A phenylalanine on a helix of TusB, a subunit of a sulfurtransferase complex from Pseudomonadota, lay amid the surface covered by the starting antibody Fv. Beside it were an acidic stretch at the end of the helix and the target's C-terminal strand.

The target sequence was: MTLHLLSRMIETREVAALLNATLRPGDTCLFIQSGVYLAVNNRFGELFSSPVSETVNFRALADHVSARGLSDLLAPKIHTIDYTEFVTLSAENDKCITW

The starting design was: VH: QVQLVQSGAEVKKPGSSVKVSCKASGGSISESFISWVRQAPGQGLEWMGWIFRLIDQTNYAQKFQGRVIITADESSNTAYMELNSLKSEDTAVYYCAKNPEYYMGSPSSSGDSRFDIWGQGTMVTVSS VL: DIVLTQTPLSLPVSLGDQASISCRSSQSLVNSRGNTFLHWYLQKPGQSPKLLIYKVSNRASGVPDRFSGSGSGTDFTLKISRVEAEDLGVYFCSQNLQNPESTFGAGTKLELK

This is the structural model for those sequences.
């Protein structure tokens, strides 16, 4: 399984297409830094509309979400995690990719 | 390809401090775990701590808490480890390493298996 | 803290021999999701350490298939099916179950008879 770290806005259709083509069932997408704006309800639905996304785990780093005032705006599928949970995920997954 | 180049050997007196640098080339230090590990002469490896700038996190081994400071300067692509209140027991080779226990790749390097990158080591000798 | 005990501390071999190195942990290295956080490093003479095996049995990039790892819970083994000269050095097991803490075994020196 792969951990996908989304650290910035995805501004092009090409990058969005590559990300969606790379996702596999059971993968985790974690939003951090300015990437947490992708976890807001309308942007999240636009980016992750493919069938494989229904089998992907979506997480956001709590401190980065709260620092940007986004805690009440996250899409329903997004669960927040702390740094300890992130480190555990990075150690558990065989592959970790920063986008 | 990422490479890590560390600062040169140092001789220090007990009670002083040392700051070892670890400069990355071929990739950003802010997008991965940068760990510090030391090895006393003829001894095993001892983990000291790590920094991961993208998550704004720095963590230290309990043994070194309060004496070690790990930092990173993104503009120079360099990590630093400072060890204070030096004792003779701190005589060791100090290594920086990228992703030794916590791996973080990129889409272009998302190939097969995990790998780590280590600096060449910095000998720090503490003697009166 | 979790203590890793390696045996033997020194392992003399001839080239072509099979070699086996043991690592025993004072506590289980399995987390609540069933992942086992035991790793192996090789430090060749005069070189920095380098990851060899991660999570018990996964070979790091570029590691030959003559290296294999096995074990469960508290008892782990690294095997080399046919020792080559480039395999000589010190082997360390490590664990990172309770982040951020990591610990290493004392090392096993693989050396020629």

Binding was never measured, and every structure and effect described here came from a predictive model. Numbering runs sequentially along each chain, and residues not assigned to the heavy or light chain belong to the target. Each design was compared with the reference, the best design up to that point.

The first design changed heavy-chain glutamine 57 to lysine, tyrosine 103 to phenylalanine and methionine 104 to proline, and light-chain asparagine 99 to leucine. The glutamine had rested on Tyr83, the tyrosine had grazed Ser90 and Cys96, the methionine had met Leu5, Phe86 and Cys96, and the asparagine Val87. Predicted binding was far weaker, with no reliable placement of the antibody. Proline may have distorted the loop beside the target strand, although no mutation was isolated.

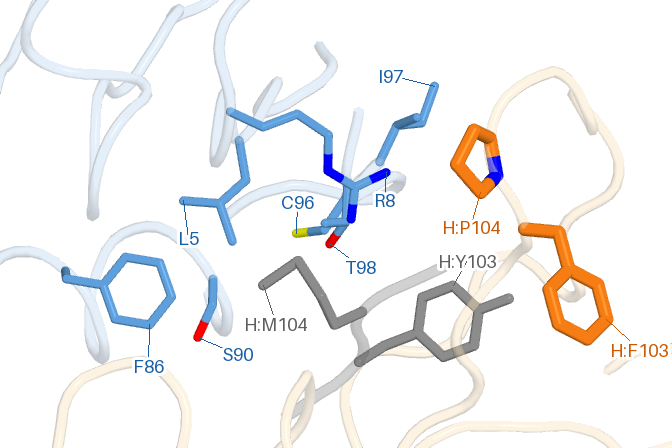
Heavy-chain methionine 104 to proline and tyrosine 103 to phenylalanine, overlaid on the earlier pose near Phe86, Ser90 and Cys96, with old side chains gray, new ones orange and target residues blue. In every panel, a dashed line is a polar contact in that particular model; the text follows the consensus of the predictions, so the two can differ.

Next came heavy-chain proline 107 to valine, at a contact with Ile97 and Trp99. This was computed to be highly unfavorable, and the binding mode became uncertain. The proline ring plausibly held the starting CDR-H3 loop in shape.

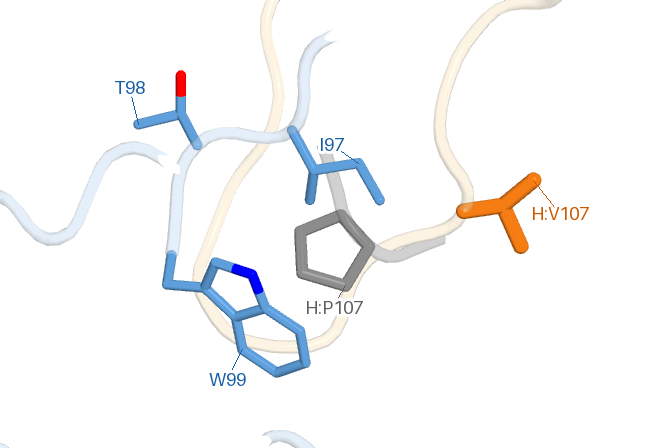
Heavy-chain proline 107 to valine, overlaid on the earlier pose beside Ile97, Thr98 and Trp99.

The third design combined heavy-chain leucine 54 to isoleucine, serine 106 to aspartate and aspartate 112 to histidine with light-chain tyrosine 54 to phenylalanine. The leucine had touched Ile32 and made a backbone hydrogen bond to Gln33, while the others had only skirted Asp94, Lys95, Ile97 and Thr98. The set was predicted to be strongly deleterious. No dependable complex emerged to show why.

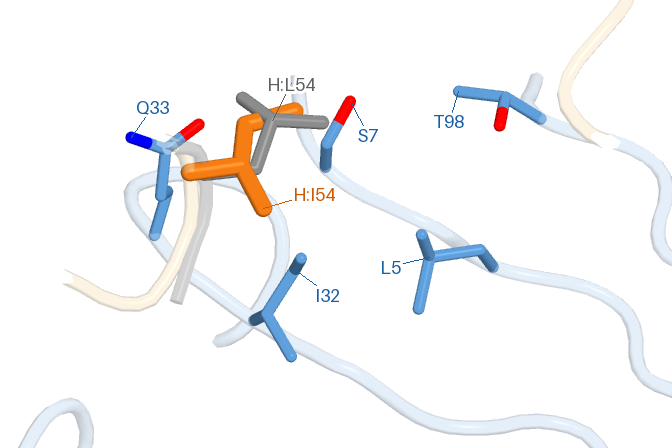
Heavy-chain leucine 54 to isoleucine, near Ile32 and Gln33.

Another design changed heavy-chain leucine 54 to histidine, tyrosine 103 to leucine and serine 106 to phenylalanine, and light-chain arginine 33 to threonine. The heavy-chain contacts were those already described, and the arginine had formed a salt bridge with Glu92. The result was far inferior by the score and had no settled orientation. Losing the charge pair was one possible cause.

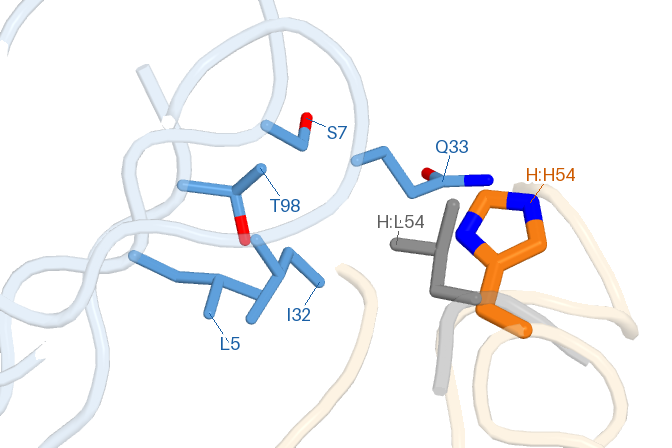
Heavy-chain leucine 54 to histidine, near Ile32 and Gln33.

Heavy-chain isoleucine 55 to threonine and proline 107 to lysine then accompanied light-chain asparagine 31 to threonine and lysine 55 to tyrosine. The isoleucine had lain against Leu61 and Phe86, and the proline against the terminal strand. Both light-chain residues had hydrogen-bonded to Glu92, the lysine also pairing with Asp94. These mutations were expected to reduce affinity sharply. The geometry was unresolved, but both nonpolar and charged contacts may have suffered.

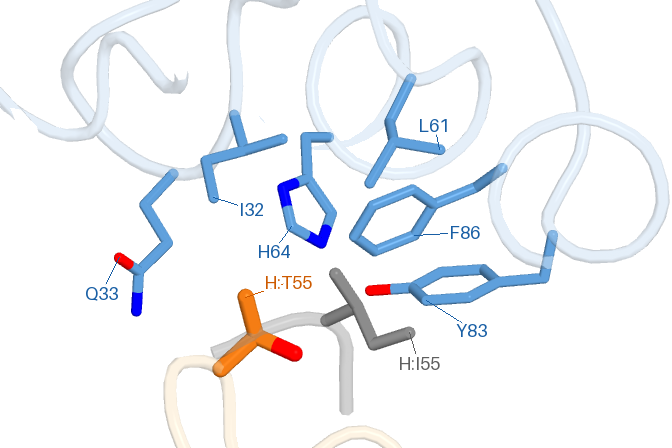
Heavy-chain isoleucine 55 to threonine, beside Leu61 and Phe86.

The sixth design carried heavy-chain phenylalanine 33 to proline and isoleucine 55 to valine, with light-chain arginine 33 to glutamate and lysine 55 to serine. The phenylalanine had covered Phe86, Val87 and Ser90, the isoleucine Leu61 and Phe86, and the basic pair had engaged Glu92 and Asp94. Predicted binding was much weaker, without a credible docking arrangement. Removing positive charge and adding negative charge opposite an acidic patch probably contributed.

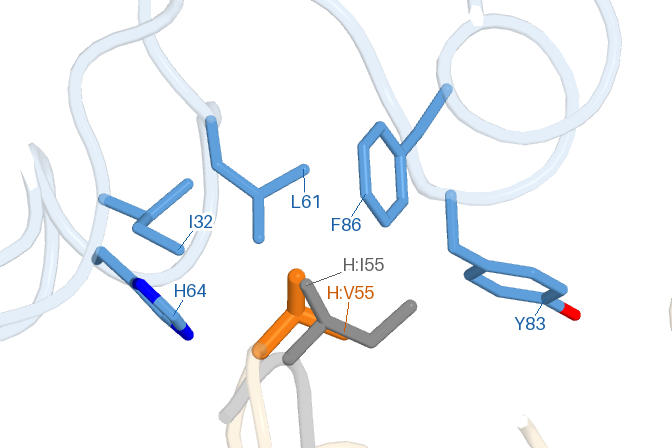
Heavy-chain isoleucine 55 to valine, beside Leu61 and Phe86.

Heavy-chain proline 107 to leucine was tried with light-chain phenylalanine 37 to methionine, tyrosine 54 to glycine and lysine 55 to leucine. The proline had met Ile97 and Trp99, and the light-chain group Ala91, Glu92 and Asp94. The combination was computed to be very unfavorable, so the starting design remained the reference. No trustworthy interface was obtained, though losing the proline or the salt bridge could have mattered.

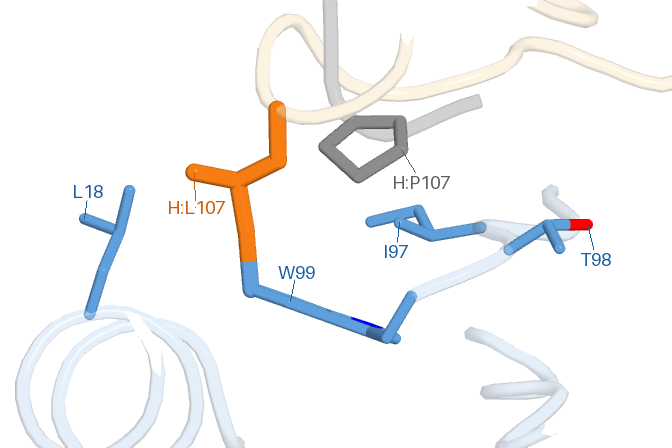
Heavy-chain proline 107 to leucine, near Leu18, Ile97 and Trp99.

The eighth design changed heavy-chain isoleucine 55 to leucine, methionine 104 to alanine and glycine 105 to alanine, and light-chain proline 100 to arginine. The isoleucine and methionine had both reached Phe86, the glycine backbone had paired with Cys96 and Thr98, and the proline had lacked a lasting contact. The set was predicted to be beneficial and became the reference.

Heavy-chain Leu55 now reached Ile32 and Tyr83 as well as Leu61 and Phe86. Light-chain Arg100 lay along Val87, Ser90 and Ala91, hydrogen-bonding to the side chain and backbone of Ser90. Heavy-chain Glu31 gained contact with Thr98, and heavy-chain Arg114 with Asp94. The new alanines only brushed the strand, however, and heavy-chain Tyr102 and light-chain Asn99 lost their helix contacts. The gains apparently outweighed the losses, although this design alone could not apportion credit.

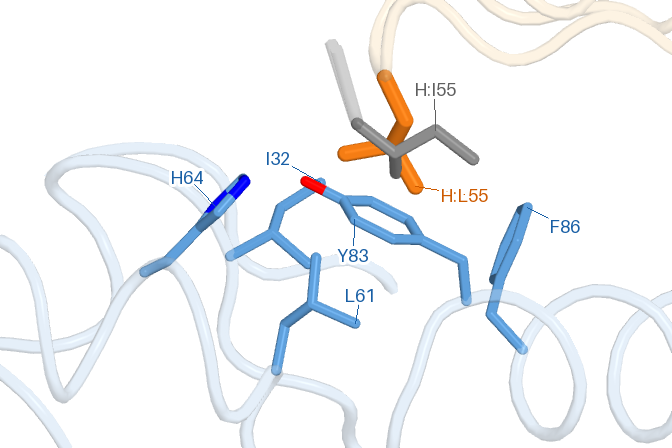
Heavy-chain isoleucine 55 to leucine, among Ile32, Leu61, Tyr83 and Phe86.

On this background, heavy-chain phenylalanine 52 to histidine altered a ring that had leaned on Phe86. A large reduction in affinity was expected, and the antibody could not be placed with confidence. The smaller, more polar imidazole was presumably a poor partner for a phenyl ring.

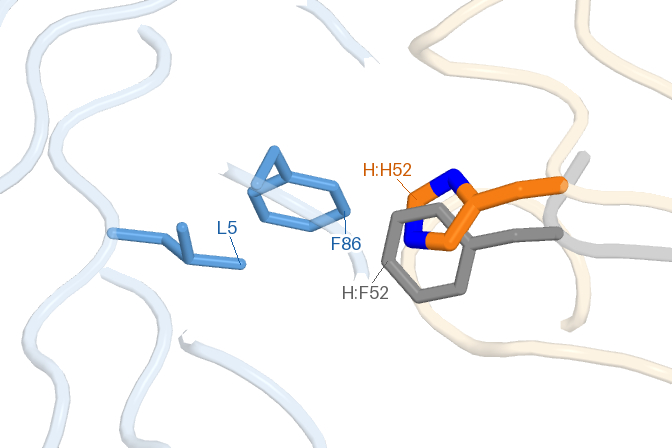
Heavy-chain phenylalanine 52 to histidine, beside Leu5 and Phe86.

Light-chain arginine 100 to lysine kept the charge of the residue bonded to Ser90. Predicted binding was far weaker. Lysine still lay along Val87, Ser90 and Ala91, but the hydrogen bonds were gone. This suggested that the reach and spread of the guanidinium donors mattered beyond charge alone.

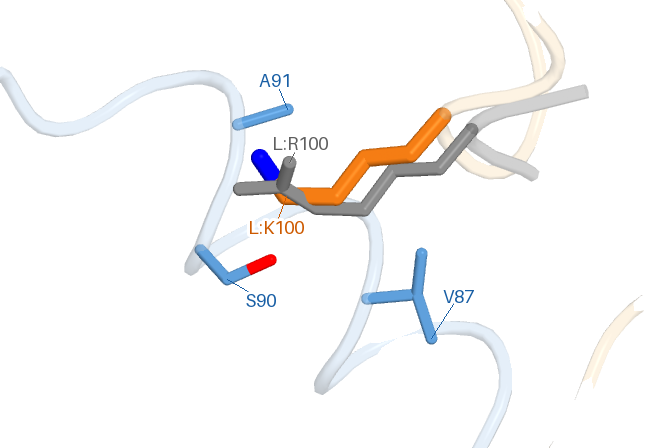
Light-chain arginine 100 to lysine, against Val87, Ser90 and Ala91.

Heavy-chain tyrosine 102 to phenylalanine removed the hydroxyl from a ring in marginal contact with Cys96. The mutation was computed to be favorable and was carried into the reference. The ring now settled on Cys96, and new backbone hydrogen bonds joined heavy-chain Glu101 to Cys96 and heavy-chain Tyr103 to Thr98. Heavy-chain Pro107 left Trp99, and heavy-chain Arg114 no longer rested on Asp94. Without a hydroxyl to accommodate, the loop may have aligned better with the target strand.

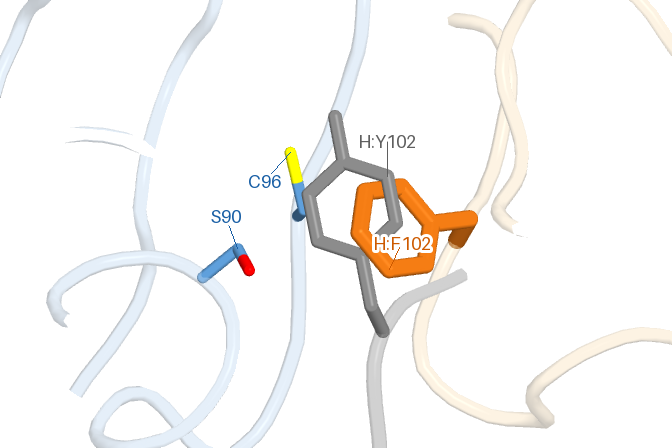
Heavy-chain tyrosine 102 to phenylalanine near Ser90 and Cys96, with the old binder overlaid on the new pose.

The twelfth design changed heavy-chain phenylalanine 33 to methionine, leucine 55 to tyrosine, alanine 105 to valine and glycine 111 to tryptophan. The phenylalanine and leucine had flanked Phe86, the alanine had by now paired with Thr98 and touched Trp99, and the glycine backbone had bonded to Lys95. By the score it was greatly inferior, and its pose was ill defined. Added bulk may have crowded the interface.

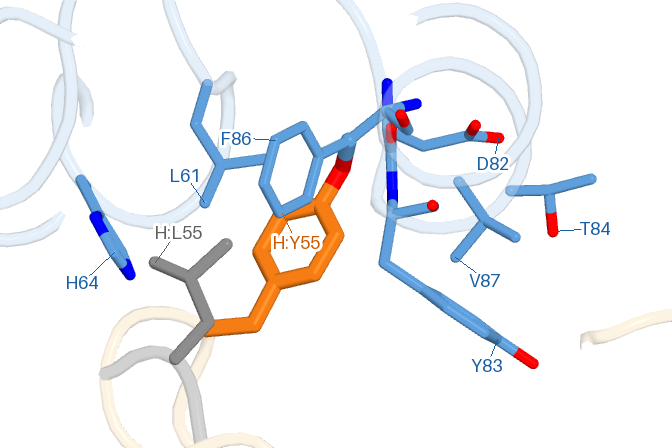
Heavy-chain leucine 55 to tyrosine, near Leu61, His64, Tyr83 and Phe86.

Heavy-chain leucine 54 to glutamine replaced a side chain lying on Ile32 and Gln33. It was predicted to be about neutral and was not retained. Glutamine kept the backbone bond to Gln33 and exchanged nonpolar contact for further hydrogen bonding to that residue, while heavy-chain Glu31 lost contact with Thr98. The changes seemed to cancel.

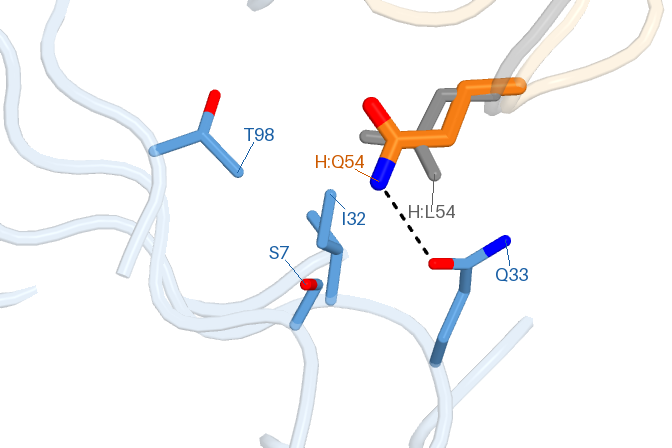
Heavy-chain leucine 54 to glutamine, beside Ile32 and Gln33.

Heavy-chain phenylalanine 52 to tryptophan enlarged the ring facing Phe86. The effect was predicted to be severely deleterious. The indole reached Val87 too, but heavy-chain Phe33 lost Phe86, and heavy-chain Leu54 gave up Gln33 for Phe86. Taken with the histidine result, this implied a position sensitive to both size and polarity.

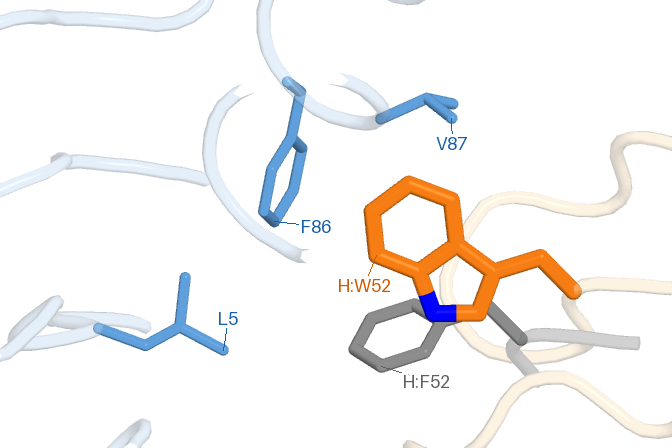
Heavy-chain phenylalanine 52 to tryptophan, beside Leu5, Phe86 and Val87.

Heavy-chain glutamate 31 to asparagine altered a residue that touched Thr98 and, in the starting design, had formed a salt bridge with Arg8. It was expected to reduce affinity greatly. Asparagine added a hydrogen bond to Thr98, but heavy-chain Leu54 lost its packing against Gln33 and heavy-chain Gly111 its bond to Lys95. Weaker attraction to Arg8 was possible, though the contacts did not clearly explain so large an effect.

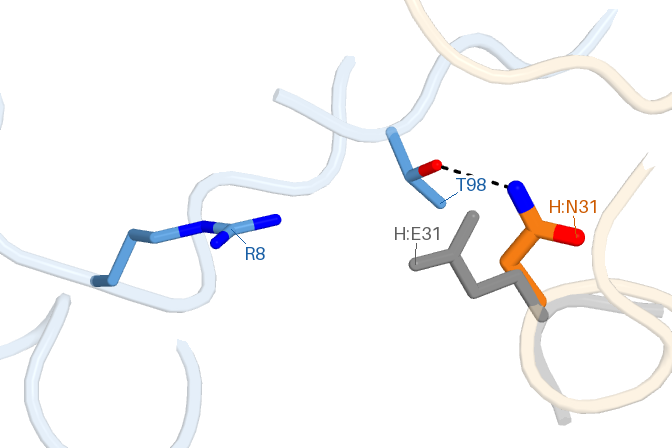
Heavy-chain glutamate 31 to asparagine, near Arg8 and Thr98.

Heavy-chain tryptophan 50 to tyrosine changed the ring covering Val87. This was computed to be highly unfavorable. Tyrosine scarcely reached the valine, suggesting that the broader indole was needed to fill the space.

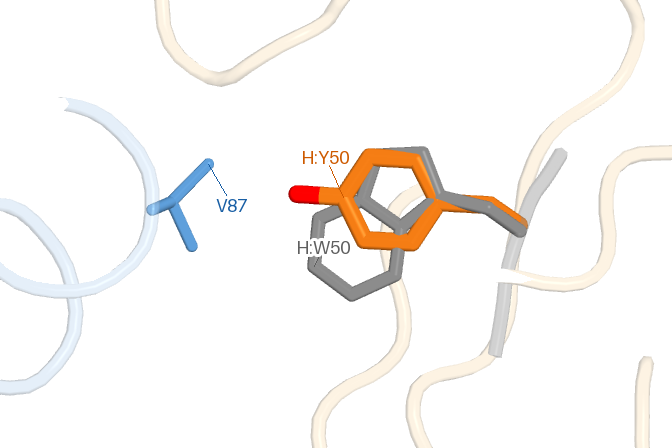
Heavy-chain tryptophan 50 to tyrosine, beside Val87.

The best design overall was the eleventh, with far stronger predicted binding than the start and a confidently modelled interface. It carried heavy-chain Leu55, Phe102, Ala104 and Ala105 and light-chain Arg100.

Its sequence was: VH: QVQLVQSGAEVKKPGSSVKVSCKASGGSISESFISWVRQAPGQGLEWMGWIFRLLDQTNYAQKFQGRVIITADESSNTAYMELNSLKSEDTAVYYCAKNPEFYAASPSSSGDSRFDIWGQGTMVTVSS VL: DIVLTQTPLSLPVSLGDQASISCRSSQSLVNSRGNTFLHWYLQKPGQSPKLLIYKVSNRASGVPDRFSGSGSGTDFTLKISRVEAEDLGVYFCSQNLQNRESTFGAGTKLELK

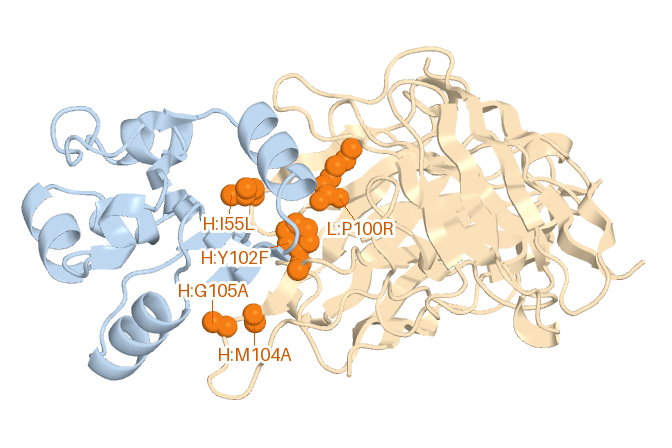
The final complex, with the target pale blue, the binder pale orange and side chains that differ from the start as orange spheres.

The predictions favored a closely fitted nonpolar cover for Phe86, Val87 and their neighbors, built from heavy-chain Phe33, Trp50, Phe52 and Leu55. They also favored light-chain Arg100 donating hydrogen bonds to Ser90, and heavy-chain Phe102 in a loop paired backbone to backbone with Cys96 and Thr98. Glutamate was preferred at heavy-chain position 31, whereas heavy-chain position 54 accepted leucine or glutamine. Light-chain Arg33 and Lys55 complemented Glu92 and Asp94, although neither was tested alone. The computed results argued against resizing the rings at heavy-chain positions 50 and 52, substituting lysine for light-chain Arg100 and, at least in the starting loop, replacing heavy-chain Pro107.